# Side-chain edits in a minibinder against a KTSC domain-containing protein

The target was a KTSC domain-containing protein from Pseudomonadota, or possibly one domain of it.

Target sequence: MEREPVTSSNIVSVGYELTSETLEIEFKTTGVYQYLNVPQFIWERFMMADSVGKFFNAEIKNSYPCTKV

Starting binder sequence: SEELRRKARALLGELKATIKKMKKKGYATADDYDAVFTLVFAIEMLDKELVGESYMDRLSAEDLKLLAKEYKADGDKGGAAALAAAAKKNKAAQ

A model of the two together, with the target as the first chain:
């Protein structure tokens, strides 16, 4: 999955694959995590957020199952 | 694992520094919120791997209460309640 760099203290890059509805987040020190069943409109909002970390905590962290890759 | 503990201590240090900066200036920027929420998540992930250890609980009661307030404002009521409970525990221990 291709990831785009983002401006964040601890998120390095984020990516989305529409066909699998999978969001992939690279954290600076803890590794890469995949969030499953993430609708495309959530991804689009994520990329438009003023704070990537705030959006992640509010809209993604507890809303979708995740796995460490 | 000692590597994971080293990472957790470093992240905790960064989180404490961010909170101190926010308290000193009296407001939080978008970058401050990004740091707070991503550092807390990272530390929580390491705490889960380090079974029986909690680096989040090493924050002062004051800092834990500040985080709880920010989590409630962000809509994470469960996270806010857990942080508030940890703050009460740490205050009683101090």

All structures and effects on binding described here were computed, so they are plausible estimates rather than measurements.

## Helix 2 and its flanking contacts

The first candidate combined Tyr33→Trp and Glu49→Asn in binder helix 2, and its predicted binding was weaker than that of the starting design, the initial baseline. Binder Tyr33 had rested against target Lys54, while Glu49 had formed a salt bridge with target Lys68. The variant could not be placed reliably on the target, so either the added bulk or the lost charge may have been responsible.

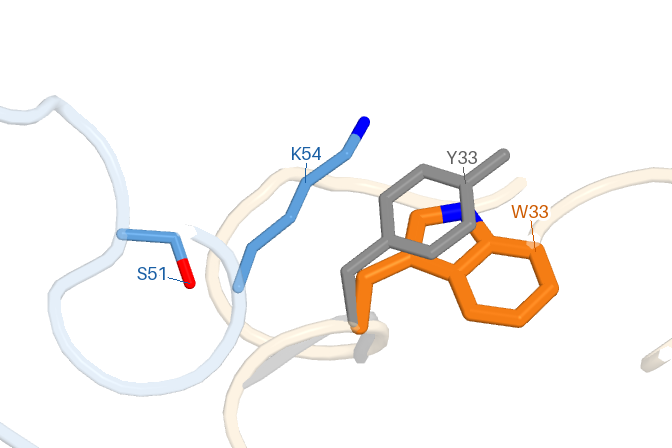
Tyr33→Trp near target Ser51 and Lys54, with the old side chain in gray, the new one in orange and target residues in blue. The close-ups each come from a single predicted structure, whose polar contacts are dashed; the text follows the consensus of the predictions, so the two can differ.

The calculation disfavored Leu11→His in helix 1 together with Asp74→Lys in helix 3. Leu11 had touched target Thr29, and Asp74 had hydrogen-bonded to target Asn57 and the backbone of Ala58. No dependable complex emerged, but a lysine at position 74 might have been repelled by the neighboring target Lys54.

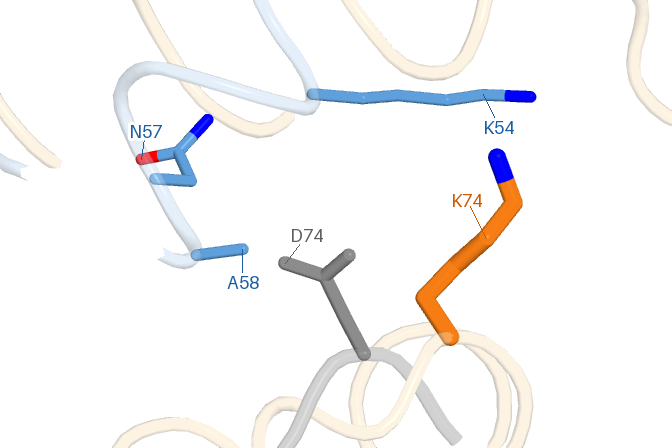
Asp74→Lys beside target Lys54, Asn57 and Ala58.

Asp31→Ser with Glu49→Asp, both in helix 2, had a negative predicted effect. Asp31 had only grazed target Ser9. Aspartate kept the charge at position 49 but, being shorter, may have struggled to reach target Lys68. The variant's placement was too uncertain to confirm this.

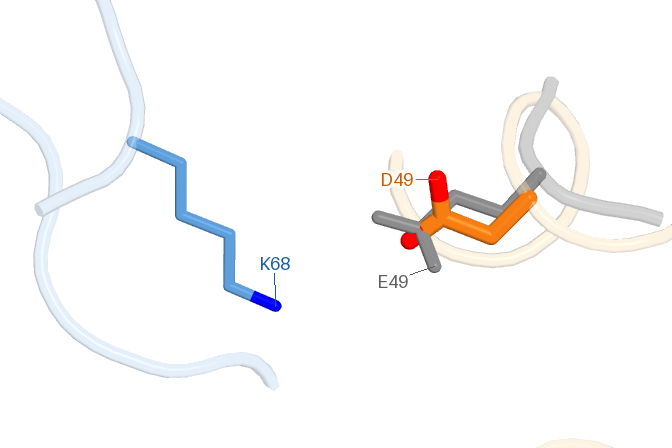
Glu49→Asp with target Lys68.

With Tyr33→Arg and Asp34→Arg, predicted binding was weaker. Binder Asp34 had hydrogen-bonded to target Ser8 and the backbone of Ser9 and Gly53. The new contacts remained unresolved, but arginine cannot accept hydrogen bonds as a carboxylate does, and both edits brought positive charge near target Lys54.

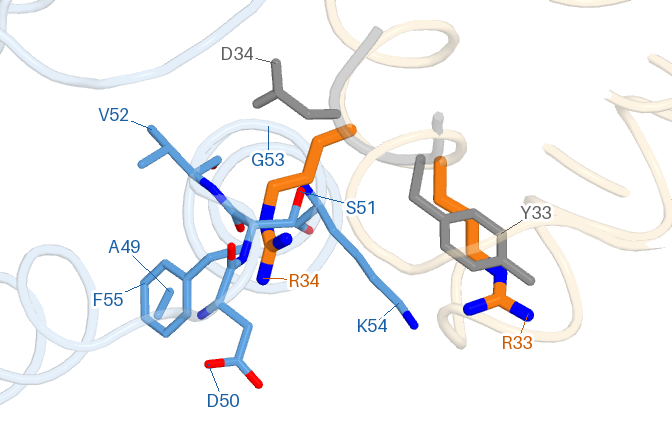
Asp34→Arg and Tyr33→Arg, overlaid on the baseline's pose, near target Ser51, Gly53 and Lys54.

Asp34→Leu alone was disfavored by the calculation. Leucine resembles aspartate in shape, but its side chain forms no hydrogen bonds. The variant found no convincing position on the target, suggesting that the polar network around target Ser8 and Gly53 helped hold helix 2 in place.

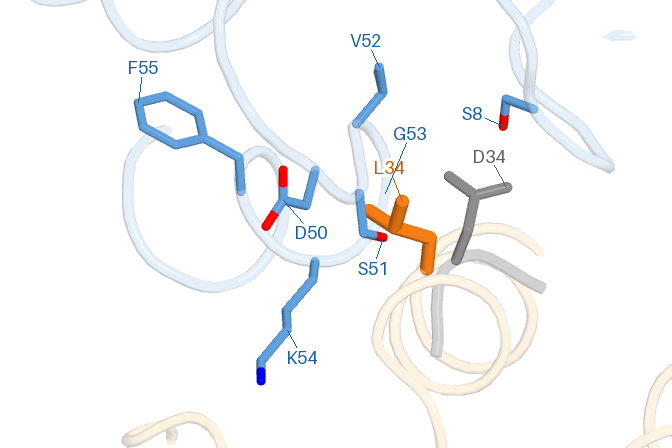
Asp34→Leu, overlaid on the baseline's pose, near target Ser8, Ser51 and Gly53.

The predicted effect of Glu14→Tyr in helix 1 plus Phe37→Trp in helix 2 was negative. Glu14 had scarcely reached target Asn10, whereas Phe37 had lain against target Lys54 and Asn57. The larger indole may have fitted less well, though there was no reliable structure to apportion the blame.

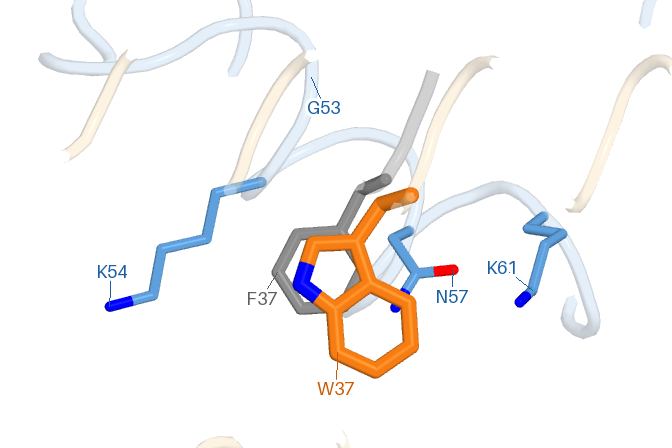
Phe37→Trp among target Gly53, Lys54, Asn57 and Lys61.

A candidate carrying Leu11→Arg and, in helix 2, Ala42→Lys had weaker predicted binding. Leu11 had contacted target Thr29, and Ala42 had just brushed target Thr30. Long, positive side chains may have been awkward so close to target Lys28, but their arrangement could not be established.

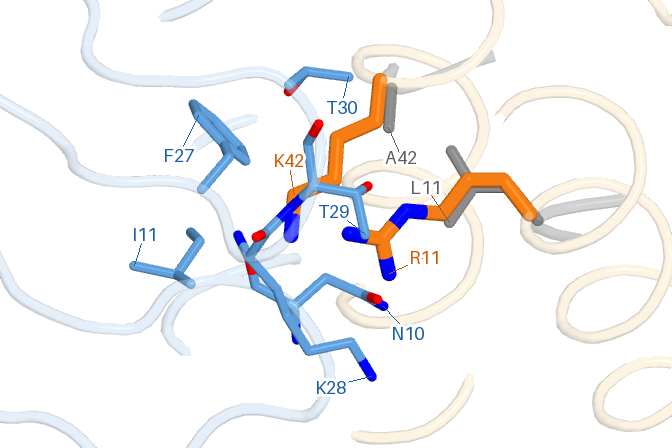
Ala42→Lys and Leu11→Arg, overlaid on the baseline's pose, near target Asn10, Phe27, Lys28, Thr29 and Thr30.

On its own, Phe37→Met had a negative predicted effect. It yielded no trustworthy complex even though methionine is also hydrophobic. The surface formed by target Lys54 and Asn57 therefore seemed to prefer the flat, rigid phenyl ring to a flexible chain.

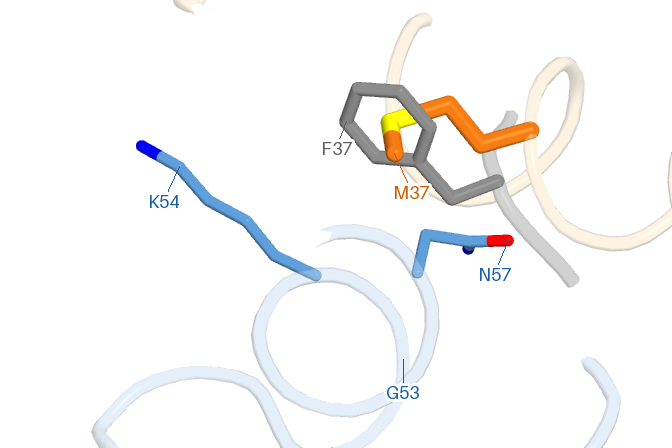
Phe37→Met against target Gly53, Lys54 and Asn57.

## The loop after helix 3 and the middle of helix 2

Asp76→Ser, in a binder loop, left predicted binding about the same. A salt bridge to target Lys61 and a hydrogen bond to target Asn62 gave way to a hydrogen bond with target Asn57. Binder Glu44 paired with Lys61 instead, which may have compensated. The starting design remained the baseline.

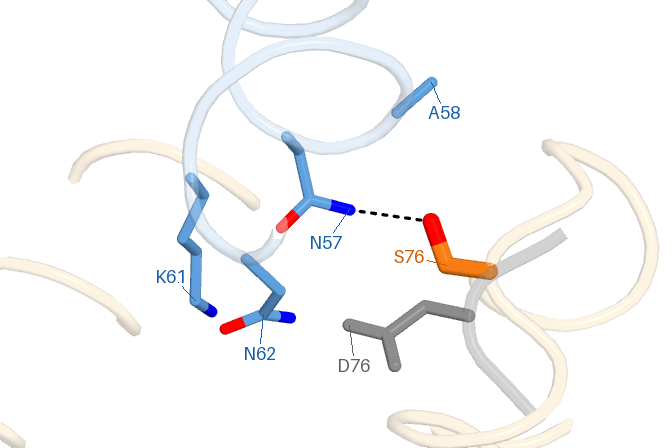
Asp76→Ser near target Asn57, Lys61 and Asn62.

Ala42→Gln was strongly favored by the calculation. Where alanine had hardly met the target, glutamine lay against target Phe27 and Thr30 and hydrogen-bonded to Asn10 and the backbone of Thr29 and Thr30. Binder Asp34 also gained side-chain hydrogen bonds to target Ser9 and Ser51, while losing its backbone bond to Ser51.

Glutamine apparently had the length to fill unused space, and its amide, which both donates and accepts hydrogen bonds, suited the exposed polar groups of these target loops. This candidate became the baseline.

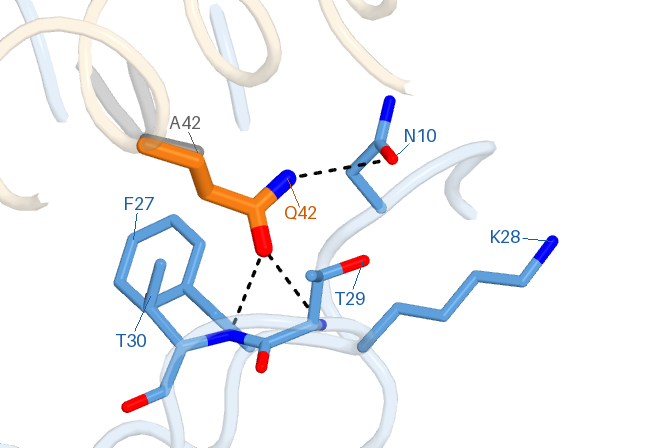
Ala42→Gln among target Asn10, Phe27, Thr29 and Thr30.

Predicted binding was far weaker after Phe37→Arg and Leu39→Ile. Leu39 had leaned on target Asn10, and Phe37 on target Lys54 and Asn57. No credible pose resulted. Positive charge beside that lysine was one possible cause, and a β-branched residue within helix 2 was another.

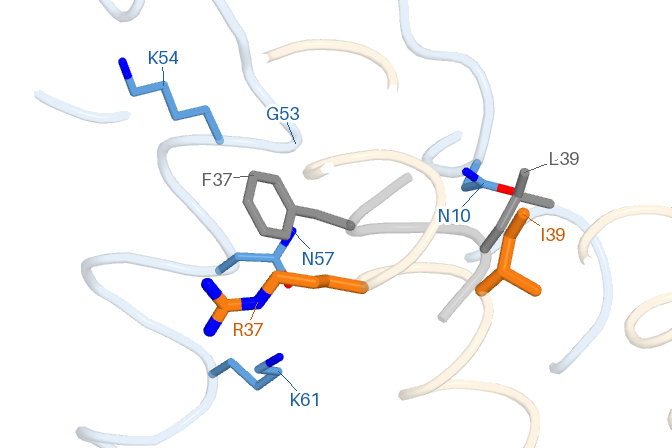
Phe37→Arg and Leu39→Ile with target Asn10, Lys54 and Asn57.

Gln42→Ile with Asp76→Asn had a large negative predicted effect. Isoleucine touched target Asn10, Phe27 and Thr29 but made none of glutamine's hydrogen bonds. Asn76 still bonded to target Asn57 and Asn62, while the salt bridge to target Lys61 passed to binder Glu44. Since removing the charge at position 76 had been tolerated earlier, the lost amide at position 42 was the likelier cause.

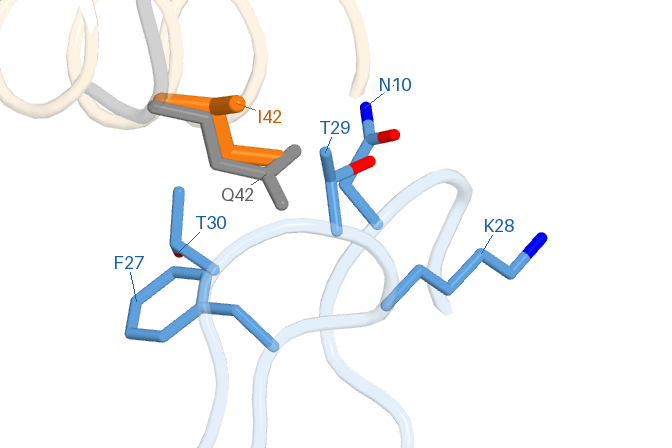
Gln42→Ile among target Asn10, Phe27, Thr29 and Thr30.

The calculation strongly disfavored Phe37→Trp combined with Met45→Val, also in helix 2. Valine kept methionine's contact with the target's Tyr33, and tryptophan covered target Gly53, Lys54 and Asn57. However, binder Tyr71 lost contact with target Asn57, and binder Asp74 with target Ala58. The bigger ring may have nudged helix 3 away, although valine could have contributed.

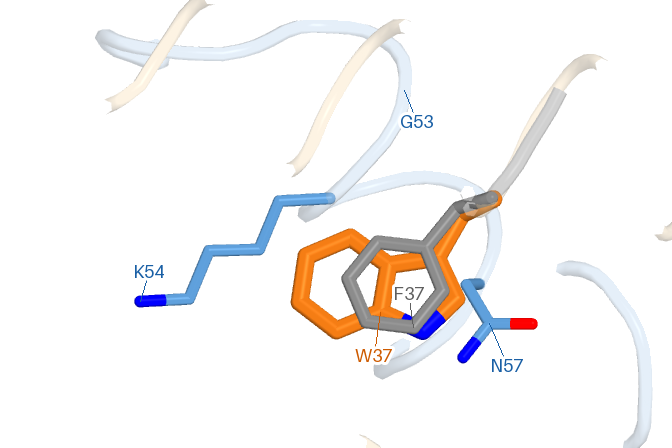
Phe37→Trp against target Gly53, Lys54 and Asn57.

## Around the target helix

Tyr33→Leu and, in helix 3, Tyr71→Phe together made predicted binding stronger. The new side chains kept the old contacts, with target Lys54 and Asn57 respectively. Nearby, binder Phe37 reached target Gly53, and binder Asp74 exchanged a salt bridge with target Lys54 for packing against it. These small shifts did not clearly explain the gain or single out either edit. Both entered the baseline.

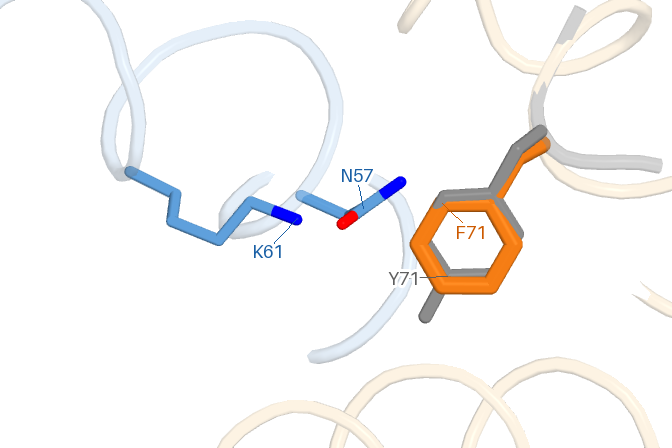
Tyr71→Phe near target Asn57 and Lys61.

Phe71→His was disfavored by the calculation. Phenylalanine had sat against target Asn57, whereas histidine only skimmed that residue and target Lys61. Its smaller, more polar ring probably could not provide the packing that both tyrosine and phenylalanine had offered.

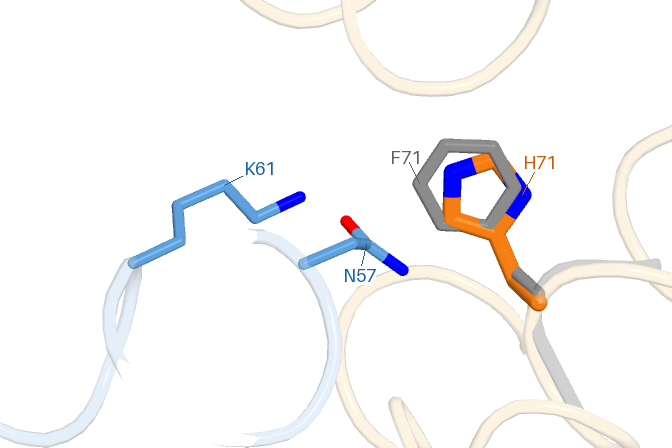
Phe71→His near target Asn57 and Lys61.

For Ala30→Asp in helix 2 with Asp74→Asn, the predicted effect was positive. Ala30 had made only a glancing contact with target Ser51, but Asp30 formed a salt bridge with target Lys54. Asn74 kept the hydrogen bonds to target Asn57 and the Ala58 backbone, and also bonded to the Lys54 backbone, plausibly because an amide can donate to a carbonyl. Either edit could have accounted for the gain, and both were carried into the baseline.

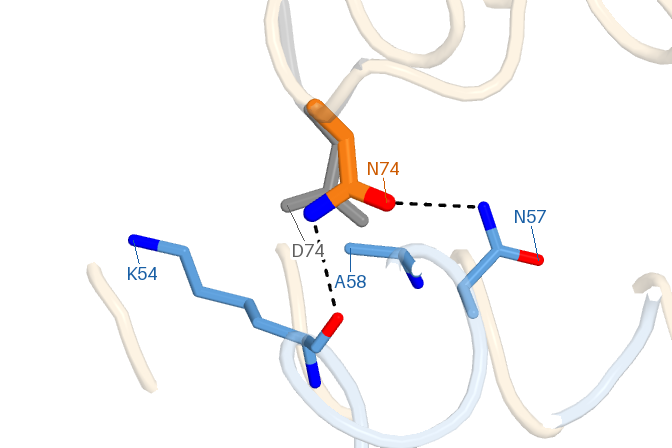
Asp74→Asn beside target Lys54, Asn57 and Ala58.

## The target loop at Thr29 and Thr30

Gln42→Glu plus Asn74→Met gave much weaker predicted binding. Glutamate retained bonds to the backbone of target Thr29 and Thr30 and added one to the Thr30 side chain, but lost the bond to target Asn10. Methionine merely rested on target Lys54, without asparagine's hydrogen bonds. Partly burying a charge at position 42 and removing polar contacts at position 74 could each have been costly.

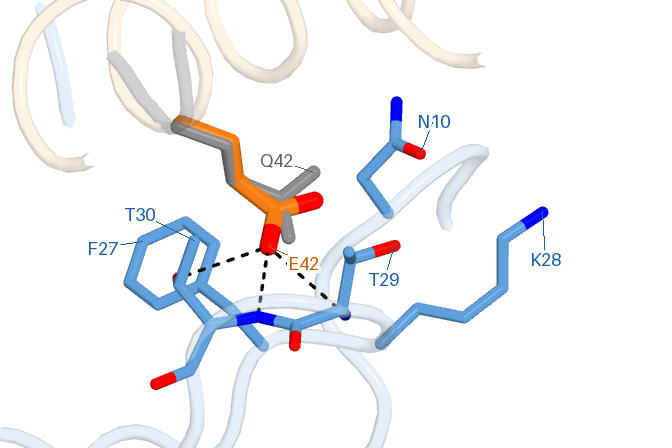
Gln42→Glu among target Asn10, Phe27, Thr29 and Thr30.

Lys7→Leu in helix 1 had an essentially neutral predicted effect. Both side chains lay against target Thr29, suggesting that this contact did not need lysine's charge. The edit was not kept.

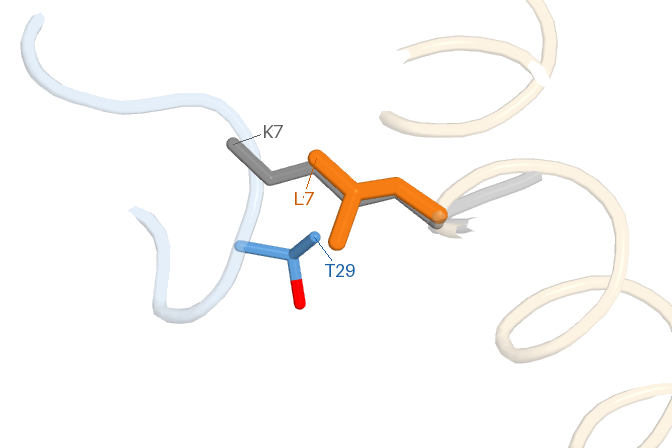
Lys7→Leu beside target Thr29.

## The whole interface

The best design carried Ala30→Asp, Tyr33→Leu, Ala42→Gln, Tyr71→Phe and Asp74→Asn. Its interface was modelled with confidence, and its predicted binding was far stronger than the starting design's.

Final binder sequence: SEELRRKARALLGELKATIKKMKKKGYATDDDLDAVFTLVFQIEMLDKELVGESYMDRLSAEDLKLLAKEFKANGDKGGAAALAAAAKKNKAAQ

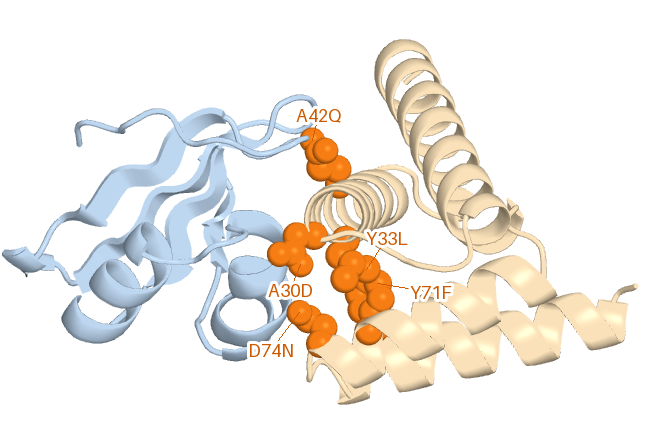
The final complex, with the target in pale blue, the binder in pale orange and the side chains that differ from the start as orange spheres.

The predictions favored an interface carried by binder helix 2, with a carboxylate at position 34 for target Ser8 and the nearby backbone, a phenyl ring at 37 against target Lys54 and Asn57, and a long, neutral amide at 42 between target Asn10 and the Thr29–Thr30 loop. Binder Thr38, Phe41 and Leu46 also made contacts but were never varied, and Glu49 paired with target Lys68.

Around that core, the predictions preferred phenylalanine to histidine at binder position 71. On the evidence of paired edits, they also favored an acid at 30, leucine at 33 and a small amide at 74. Positions 7 and 76 tolerated the loss of their charge.

The calculation argued against leucine at 34 and against replacing Phe37 with a flexible, larger or charged side chain. It also disfavored combinations that put a charged or purely hydrophobic residue at 42, shortened Glu49, or added positive charge near target Lys54.